# Refining a nanobody against nucleoside 2-deoxyribosyltransferase

The target was nucleoside 2-deoxyribosyltransferase from the DPANN group.

Target sequence: MDKLVYLAGPILGLNYKKCTDWREYAINELLKDGITGLSPMRAKEFLKKYSELVDRASKHVLNTDSGIATRDMWDVRRSGIVLFNLLDSKQVSIGTMIEYGWASAFNKPIVSVMEKKDNEKRNVHEHAIVRRLNGYRVETLEEGLTVVRALFAY

Starting nanobody, numbered sequentially along the chain: QVQLQESGGGLVQPGSSLRLSCAASGFTDDSYSMHWVRQAPGKGPEWVSSIYDSGRYTNYATSVKGRFSISRDNPSKTLYLQMNSLRPEDSAVYYCARAEYGVPIGDVEGYDYRGQGTQVTVSS

Computed backbone of the complex, before any changes:
């Protein structure tokens, strides 16, 4: 019954604020419409101390390999919609593409936010499978949130 | 030690503009959201606007969207609120505040207030 959207997008190779600013903004915008945005960064404030988020050993239960995979899969499965913010990607995010596959396999509406296919700088996630499996493709985060709101309106 | 100092309020006529400032000091390293919250006499605090650490993303209360604009200048550690087309119902003491990410928008009791606010009065 809860209106849940998983806020997917690259994390590794980015600093904490690049991962969290857009997700926090999205969570707060969606809250105005009774929609809960699920961030993969939630309850991971200890990551603030790193200048770059990388694949490193962690003793925190949510940031071990198993902890990351378990919660991320559960979040995708329990969400009504998965939003993928792929804007400004400098490298392919393996984790995000795995979540893309889960969203597709679990029959979740996929809302992808990424530059046009023919953009001057081609998005590194541009791929036939990504294009084929999109339910909705938009070019701005605001457009993505508009789609999420419309899908939950009823 | 973090301090916030609001300024820029005043008495103005309806339709006027004002620009509020919030000077921050004592910040060392920031991944906090910054907020404007206002409180009219006899009313509870009302969230107005938020801006995130990068300055790239902003949220607005429905009552002010399209009229108010929040911004920040991270080098000078200053938060701004540009208020256009002011109405009598905008009259209030305006406070700036910060919050850790995860504190819901509108949960103004969870915000960190350190200043005395600045009075905005809109009357004919």
């Amino acid at each position: 019954m809860d209106k849940l959207v998983y806020l997917a997008g690259p994390i590794l190779g980015l600093n904490y604020k690049k991962c969290t600013d857009w997700r926090e903004y999205a969570i707060n915008e969606l809250l105005k419409d009774g929609i809960t945005g699920l961030s993969p960064m939630r309850a991971k404030e200890f990551l603030k101390k790193y200048s770059e988020l990388v694949d490193r050993a962690s003793k925190h239960v949510l940031n071990t390999d198993s902890g990351i995979a378990t919660r991320d899969m559960w979040d995708v499965r329990r969400s009504g919609i998965v939003l993928f913010n792929l804007l400004d990607s400098k490298q392919v995010s393996i984790g995000t593409m795995i979540e893309y596959g889960w969203a597709s396999a679990f029959n979740k509406p996929i809302v992808s936010v990424m530059e046009k296919k023919d953009n001057e700088k081609r998005n590194v996630h541009e791929h036939a499978i990504v294009r084929r499996l999109n339910g909705y493709r938009v070019e701005t985060l605001e457009e993505g949130l508009t789609v999420v709101r419309a899908l939950f309106a009823y | 030690q973090v301090q916030l100092q609001e300024s820029g309020g005043g008495l103005v006529q309806p339709g006027s503009s004002l620009r509020l400032s919030c000077a921050a000091s004592g910040f060392t390293d920031d991944s906090y959201s910054m907020h404007w919250v206002r409180q009219a006499p006899g009313k509870g605090p009302e969230w107005v606007s938020s801006i995130y650490d990068s300055g790239r993303y902003t949220n607005y209360a429905t009552s002010v969207k399209g009229r108010f604009s929040i911004s920040r200048d991270n080098p000078s550690k200053t938060l701004y609120l540009q208020m256009n087309s002011l109405r009598p119902e905008d009259s209030a003491v305006y406070y700036c505040a910060r919050a850790e990410y995860g504190v819901p928008i509108g949960d103004v009791e969870g915000y960190d207030y350190r200043g005395q606010g600045t009075q905005v009065t809109v009357s004919s």

All structures and outcomes were computed rather than measured, with each substitution judged by how a structure prediction model rated the interface.

## 1. Thr58Ser/Tyr101Thr

The Thr58Ser/Tyr101Thr mutant scored below the starting design, which remained the current lead. In the binder's CDR3, Tyr101 had rested against target Thr20, Asp21 and Glu24 and hydrogen-bonded to Asp21. The much shorter threonine only grazed the target, and binder Ser31 also lost its contact with target Tyr16. Position 58 in CDR2 brushed target Tyr25 with either side chain, so the missing aromatic ring was the likelier cause.

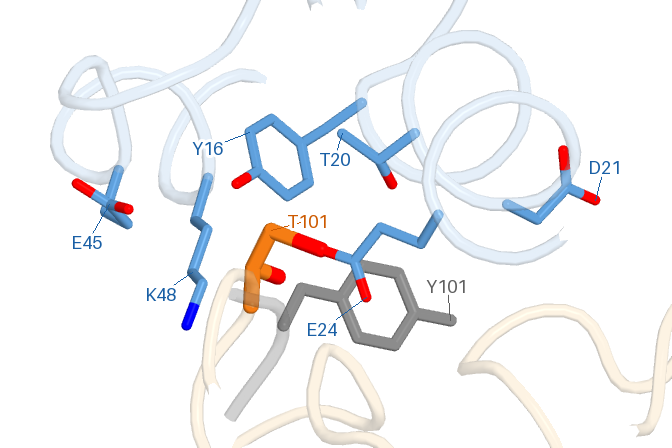
Tyr101Thr, with the old side chain in gray, the new one in orange, and target residues including Thr20, Asp21 and Glu24 in blue. Each close-up shows one of several predicted models, with close polar atoms joined by dashes; the text counts only contacts that most of the models share.

## 2. Tyr57Trp/Tyr101Asn

Predicted affinity decreased sharply with Tyr57Trp/Tyr101Asn. Tyr57 of CDR2 had lain against target Asp21, Trp22 and Tyr25, but the mutant could not be placed reliably on the target. Tryptophan may have been too bulky for that site, and asparagine could hardly replace the broad surface of binder Tyr101. Either substitution could have been responsible.

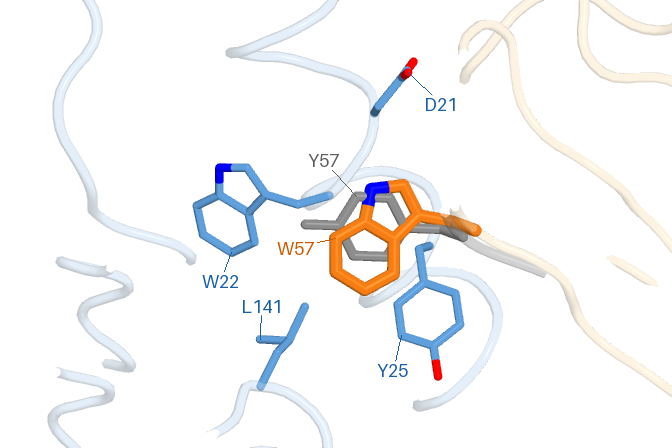
Tyr57Trp with target Asp21, Trp22, Tyr25 and Leu141.

## 3. Ser31Asp/Tyr52Lys

Ser31Asp/Tyr52Lys was predicted to bind far more weakly than the current lead. Ser31 of CDR1 had touched target Tyr16, while Tyr52 of CDR2 had spanned target Asp21, Glu24 and Tyr25 and hydrogen-bonded to Asn28. No dependable binding mode emerged for the mutant. Lysine might seem suited to such an acidic patch, but its flexible chain probably could not stand in for a flat ring lying along a helix.

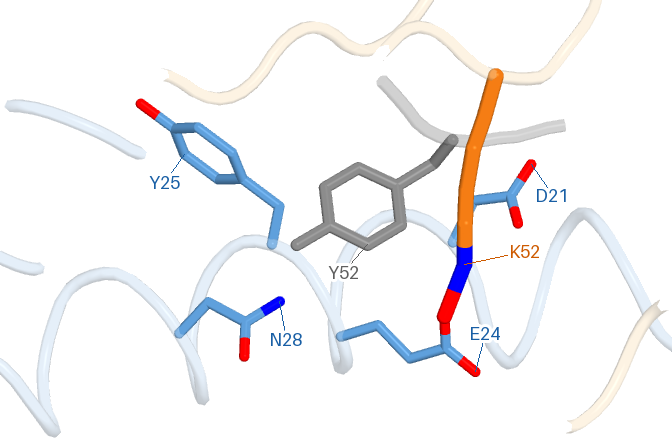
Tyr52Lys with target Asp21, Glu24, Tyr25 and Asn28.

## 4. Glu100Asp/Tyr101Pro

The CDR3 mutant Glu100Asp/Tyr101Pro scored far below the current lead. Binder Glu100 had only skimmed target Lys48, so shortening it seemed the milder change. Proline removed the ring and hydroxyl with which binder Tyr101 had engaged target Asp21, and its restricted backbone may also have distorted the loop. The mutant's placement was too uncertain to confirm this.

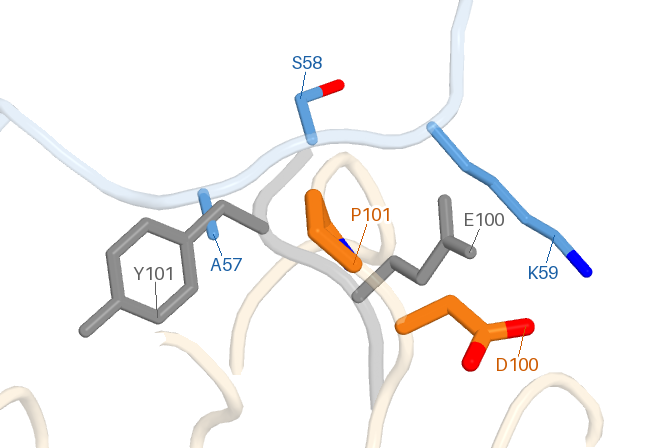
Tyr101Pro and Glu100Asp with target Ala57, Ser58 and Lys59, the old binder superimposed on the new pose.

## 5. Asp53Glu/Pro104Asn

With Asp53Glu/Pro104Asn, predicted affinity increased, and this mutant became the current lead. Pro104 of CDR3 had made only glancing contact with target Asn28 and Leu31, whereas asparagine settled against Leu31. In CDR2, Glu53 kept the aspartate's contact with target Lys17 but brought its negative charge close to target Asp21.

Hydrogen bonds shifted elsewhere too. Binder Ser33 gained one to target Glu24, and binder Asn59 to the backbone of target Tyr25. Binder Tyr101 switched from target Asp21 to Ser39, while the backbone of binder Gly102 released target Glu24. Removing proline may have let CDR3 fit better, although neither substitution was tested alone.

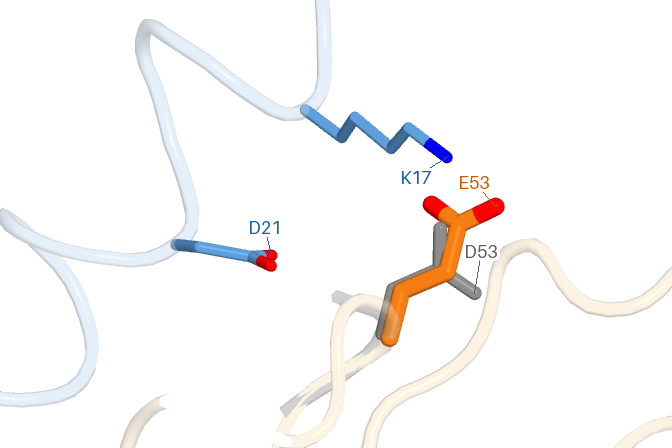
Asp53Glu with target Lys17 and Asp21.

## 6. Tyr57Phe/Asn104Leu

Tyr57Phe/Asn104Leu was predicted to bind much more weakly than the current lead. Binder Phe57 still met target Asp21, Trp22 and Tyr25, and binder Leu104 still met target Leu31, though binder Tyr101 lost contact with target Ser39. These small differences did not explain so large a drop. Both substitutions removed polar groups, which may matter on this highly charged surface.

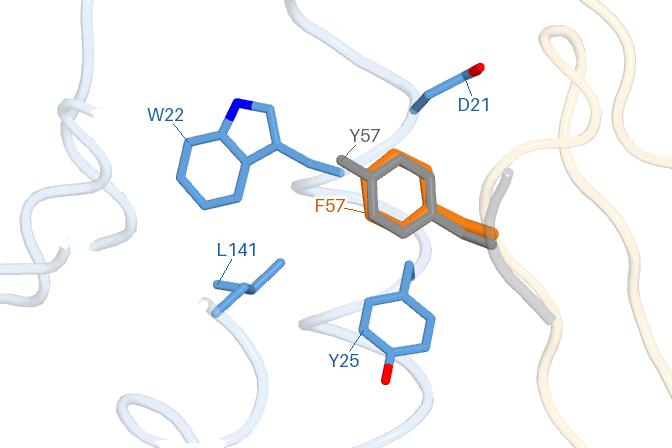
Tyr57Phe with target Asp21, Trp22, Tyr25 and Leu141.

## 7. Tyr101Ser/Val103Tyr

A large decrease in predicted affinity followed Tyr101Ser/Val103Tyr. In the current lead, Tyr101 had contacted target Thr20, Glu24, Ser39 and Met41, whereas serine reached only target Glu45. Binder Val103 had brushed target Glu24, and its replacement found no lasting partner. The bond from binder Ser33 to target Glu24 disappeared as well. A tyrosine further along the loop apparently could not make up for the one removed.

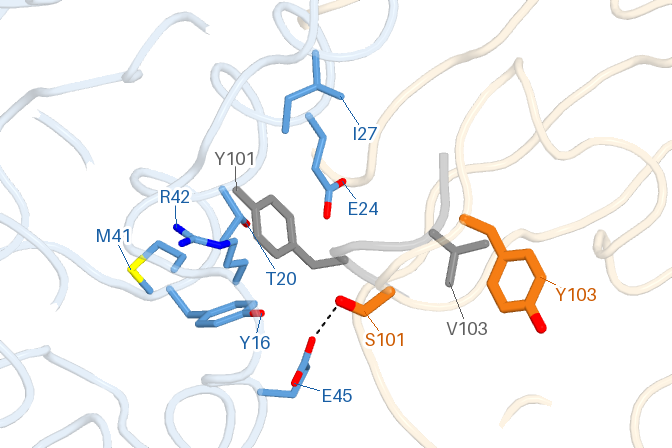
Tyr101Ser and Val103Tyr with target residues including Thr20, Glu24, Met41 and Glu45.

## 8. Arg56Lys/Asn104Asp

Arg56Lys/Asn104Asp scored far below the current lead. Lys56 of CDR2 formed a salt bridge with target Asp88, which the arginine had scarcely reached in that lead. Binder Asp104, however, lost the contact that asparagine had made with target Leu31. A carboxylate is costly to shield from water beside a leucine, and this may have outweighed the new ion pair.

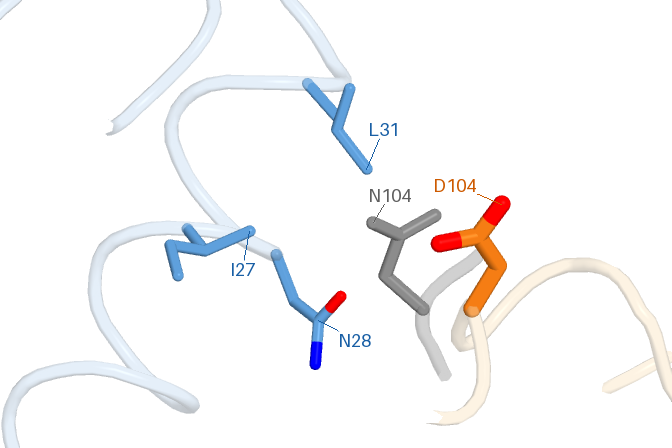
Asn104Asp with target Ile27, Asn28 and Leu31.

## 9. Ser31Arg/Tyr52Lys

Predicted affinity fell steeply for Ser31Arg/Tyr52Lys, and the model found no convincing arrangement of the complex. Binder Ser31 had been only lightly in touch with target Lys48, while binder Tyr52 had still covered the target helix from Asp21 to Asn28. Lys52 had now fared badly alongside both an acidic and a basic residue at position 31, pointing to the lost tyrosine as the shared problem.

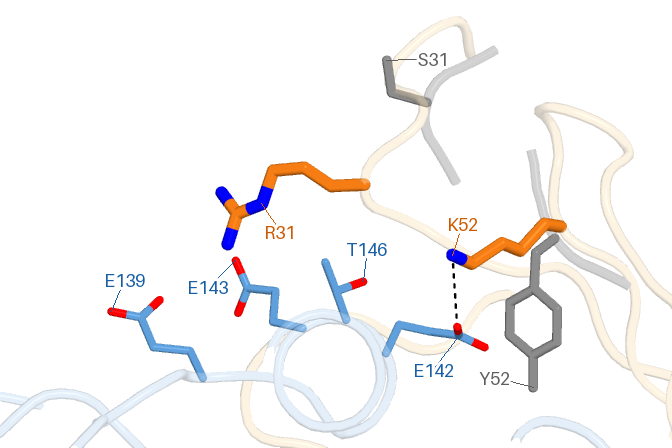
Tyr52Lys and Ser31Arg with target Glu139, Glu142, Glu143 and Thr146, the old binder overlaid on the new pose.

## 10. Gly106Tyr

The Gly106Tyr mutant was predicted to bind more tightly and became the current lead. Gly106 of CDR3 had hardly reached target Leu31. Tyrosine spread across target Asn28, Leu31 and Lys32 and hydrogen-bonded to the Asn28 backbone. An aromatic ring suits both leucine and the hydrocarbon stem of lysine, so covering this patch plausibly produced the gain.

Binder Tyr101 also regained its contact and hydrogen bond with target Asp21, and binder Gly102 its backbone bond to target Glu24. The hydrogen bonds acquired in mutant 5 were lost in exchange.

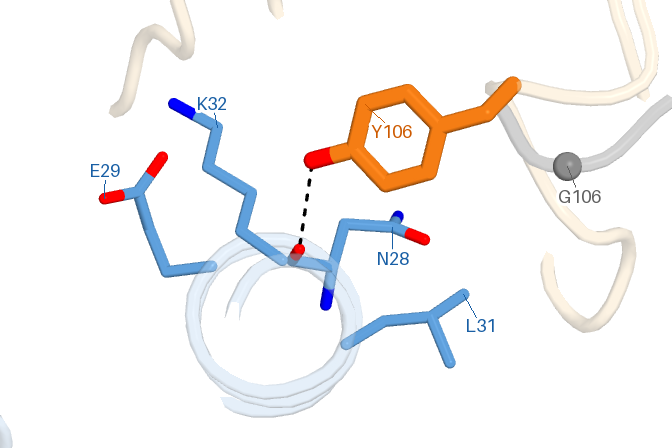
Gly106Tyr with target Asn28, Glu29, Leu31 and Lys32, the old binder superimposed on the new pose.

## 11. Ser31Tyr/Glu53His

Ser31Tyr/Glu53His scored a long way below the current lead. Binder Tyr31 leaned on target Lys17 and Lys48, where serine had made only faint contacts. Binder His53 stayed against target Lys17 and hydrogen-bonded to target Thr20 and, through its backbone, Asp21. Binder Asp30 added a salt bridge to target Lys17.

However, binder Tyr52 and Tyr101 both lost their packing against target Asp21. The larger side chains may have gained contacts at the edge by disturbing the centre.

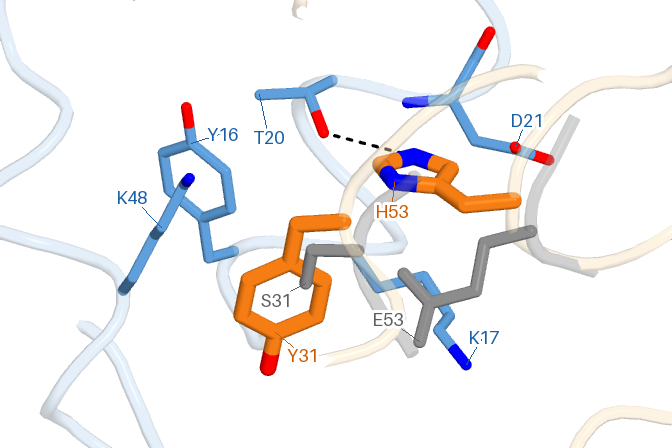
Glu53His and Ser31Tyr with target Tyr16, Lys17, Thr20, Asp21 and Lys48.

## 12. Asn59Gln/Tyr106His

Much weaker binding was predicted for Asn59Gln/Tyr106His. Gln59 of CDR2 preserved the asparagine's contacts with target Tyr25 and Glu29, including the hydrogen bond to Glu29. Binder His106 retained only target Lys32, giving up Asn28 and Leu31. Framework residues Trp47 and Tyr60 lost their hold on target Lys32, and binder Tyr52 slipped off target Asp21. The smaller, more polar ring probably covered its patch poorly, though the longer glutamine could also have shifted the binder.

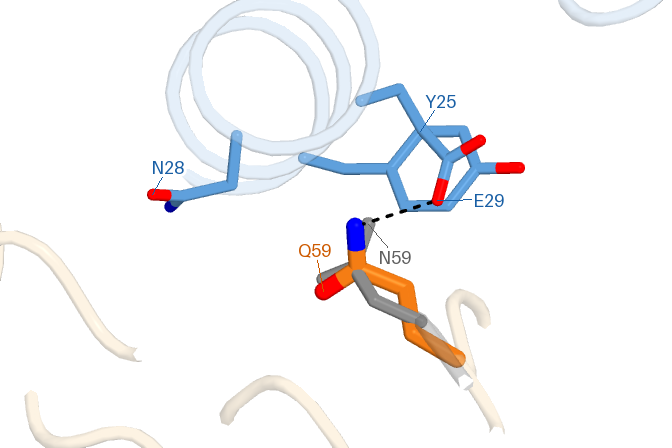
Asn59Gln with target Tyr25, Asn28 and Glu29.

## 13. Ser31Asp/Tyr52His

Ser31Asp/Tyr52His greatly decreased predicted affinity, leaving no trustworthy model of the complex. Binder Ser31 had only skirted target Tyr16 and Lys48, so suspicion again fell on position 52. Histidine is aromatic but shorter than tyrosine, and it may have been unable to cover target Asp21, Glu24 and Tyr25 while also bonding to Asn28.

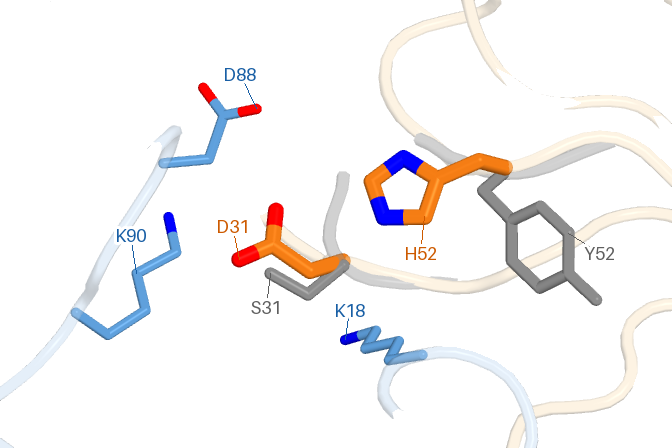
Tyr52His and Ser31Asp with target Lys18, Asp88 and Lys90, the old binder overlaid on the new pose.

## 14. Glu53Gly/Ala99Gly

Glu53Gly/Ala99Gly scored above the current lead and replaced it. Binder Glu53 had touched target Lys17 at the price of sitting near the like-charged target Asp21. Glycine removed that charge and hydrogen-bonded to Asp21 through its backbone. Binder Asp30 now formed a salt bridge with target Lys17, and the backbone of binder Ser31 bonded to target Lys48. Packing was lost between binder Trp47 and target Lys32, and between binder Tyr101 and target Asp21.

Relief of repulsion was a plausible explanation. Position 99 had no persistent target contact before or after, but glycine there may have contributed by loosening CDR3.

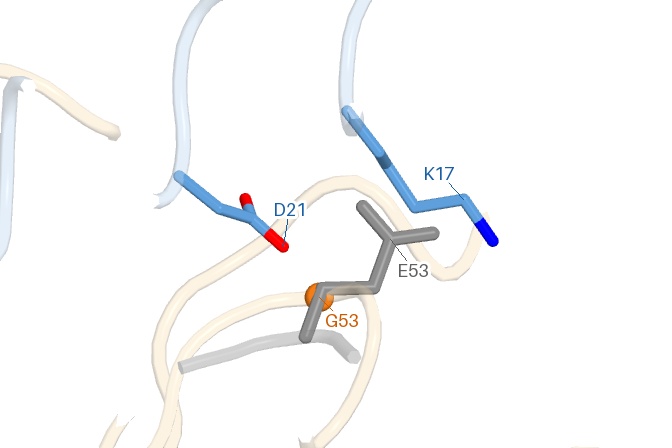
Glu53Gly with target Lys17 and Asp21.

## 15. Arg56Ser/Asn104Thr

The Arg56Ser/Asn104Thr mutant was predicted to bind far more weakly. Binder Arg56 had formed a salt bridge with target Asp88, which the short, neutral serine could not replace, while binder Thr104 stayed against target Leu31. The backbones of binder Ser31 and Ser54 lost their bonds to target Lys48 and Asp21, respectively. Gains elsewhere, such as binder Tyr101 meeting target Arg42, did not compensate. The missing salt bridge was a likely contributor, but the branched threonine may also have altered CDR3.

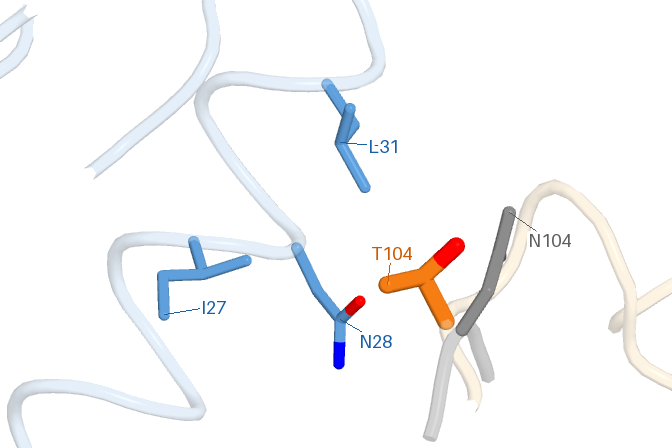
Asn104Thr with target Ile27, Asn28 and Leu31.

## 16. Asn59Phe/Tyr106Met

Asn59Phe/Tyr106Met scored far below the current lead, and its position on the target was uncertain. Phenylalanine could not reproduce the hydrogen bond from binder Asn59 to target Glu29. Methionine lacked the ring and hydroxyl with which binder Tyr106 had engaged target Asn28, Leu31 and Lys32. Either loss may have undone the fit.

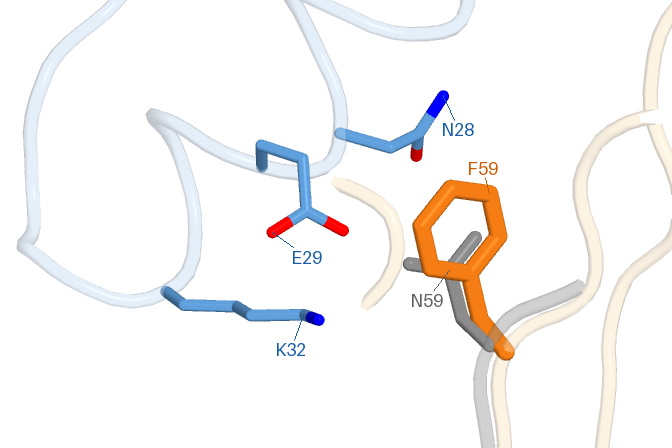
Asn59Phe with target Asn28, Glu29 and Lys32, the old binder superimposed on the new pose.

## The resulting design and what the target favored

Mutant 14 was the best design, scoring far above the start. Relative to the starting nanobody, it carried Asp53Gly/Ala99Gly/Pro104Asn/Gly106Tyr, and its interface was predicted with confidence.

Final sequence: QVQLQESGGGLVQPGSSLRLSCAASGFTDDSYSMHWVRQAPGKGPEWVSSIYGSGRYTNYATSVKGRFSISRDNPSKTLYLQMNSLRPEDSAVYYCARGEYGVNIYDVEGYDYRGQGTQVTVSS

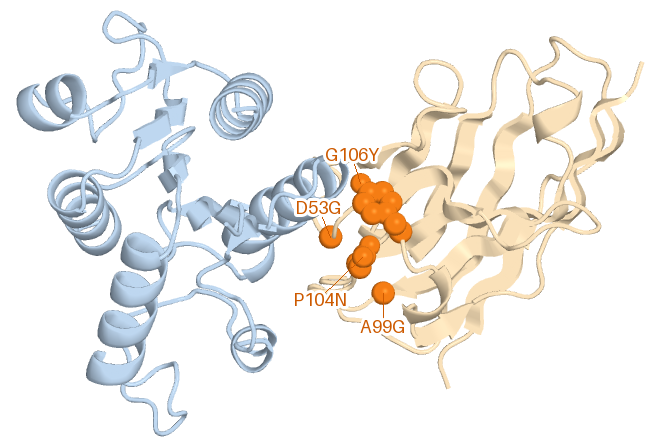
The whole final complex, with the target in pale blue, the binder in pale orange, and side chains that differ from the start as orange spheres.

The predictions favored binder tyrosines at positions 52, 57, 101 and 106, laid along the target helix from Thr20 to Lys32. Their rings supplied broad contact, with hydrogen bonds from binder Tyr52 and Tyr106 to target Asn28 and from binder Tyr101 to target Asp21. Only Tyr106 was tested in isolation, but every mutant that replaced one of these tyrosines scored lower, even when the replacement was aromatic.

Around this core, the predictions favored complementary charges, pairing binder Asp30, Arg56 and Glu100 with target Lys17, Asp88 and Lys48, respectively. They also favored small residues at binder positions 53 and 54, bonding to target Asp21, and neutral asparagines at 59 and 104, facing target Glu29 and Leu31.

The predictions argued against placing negative charge beside target Asp21 or Leu31, trading polar groups for purely hydrophobic ones, and adding bulk at binder positions 31 and 53 at the expense of the central tyrosines' contacts.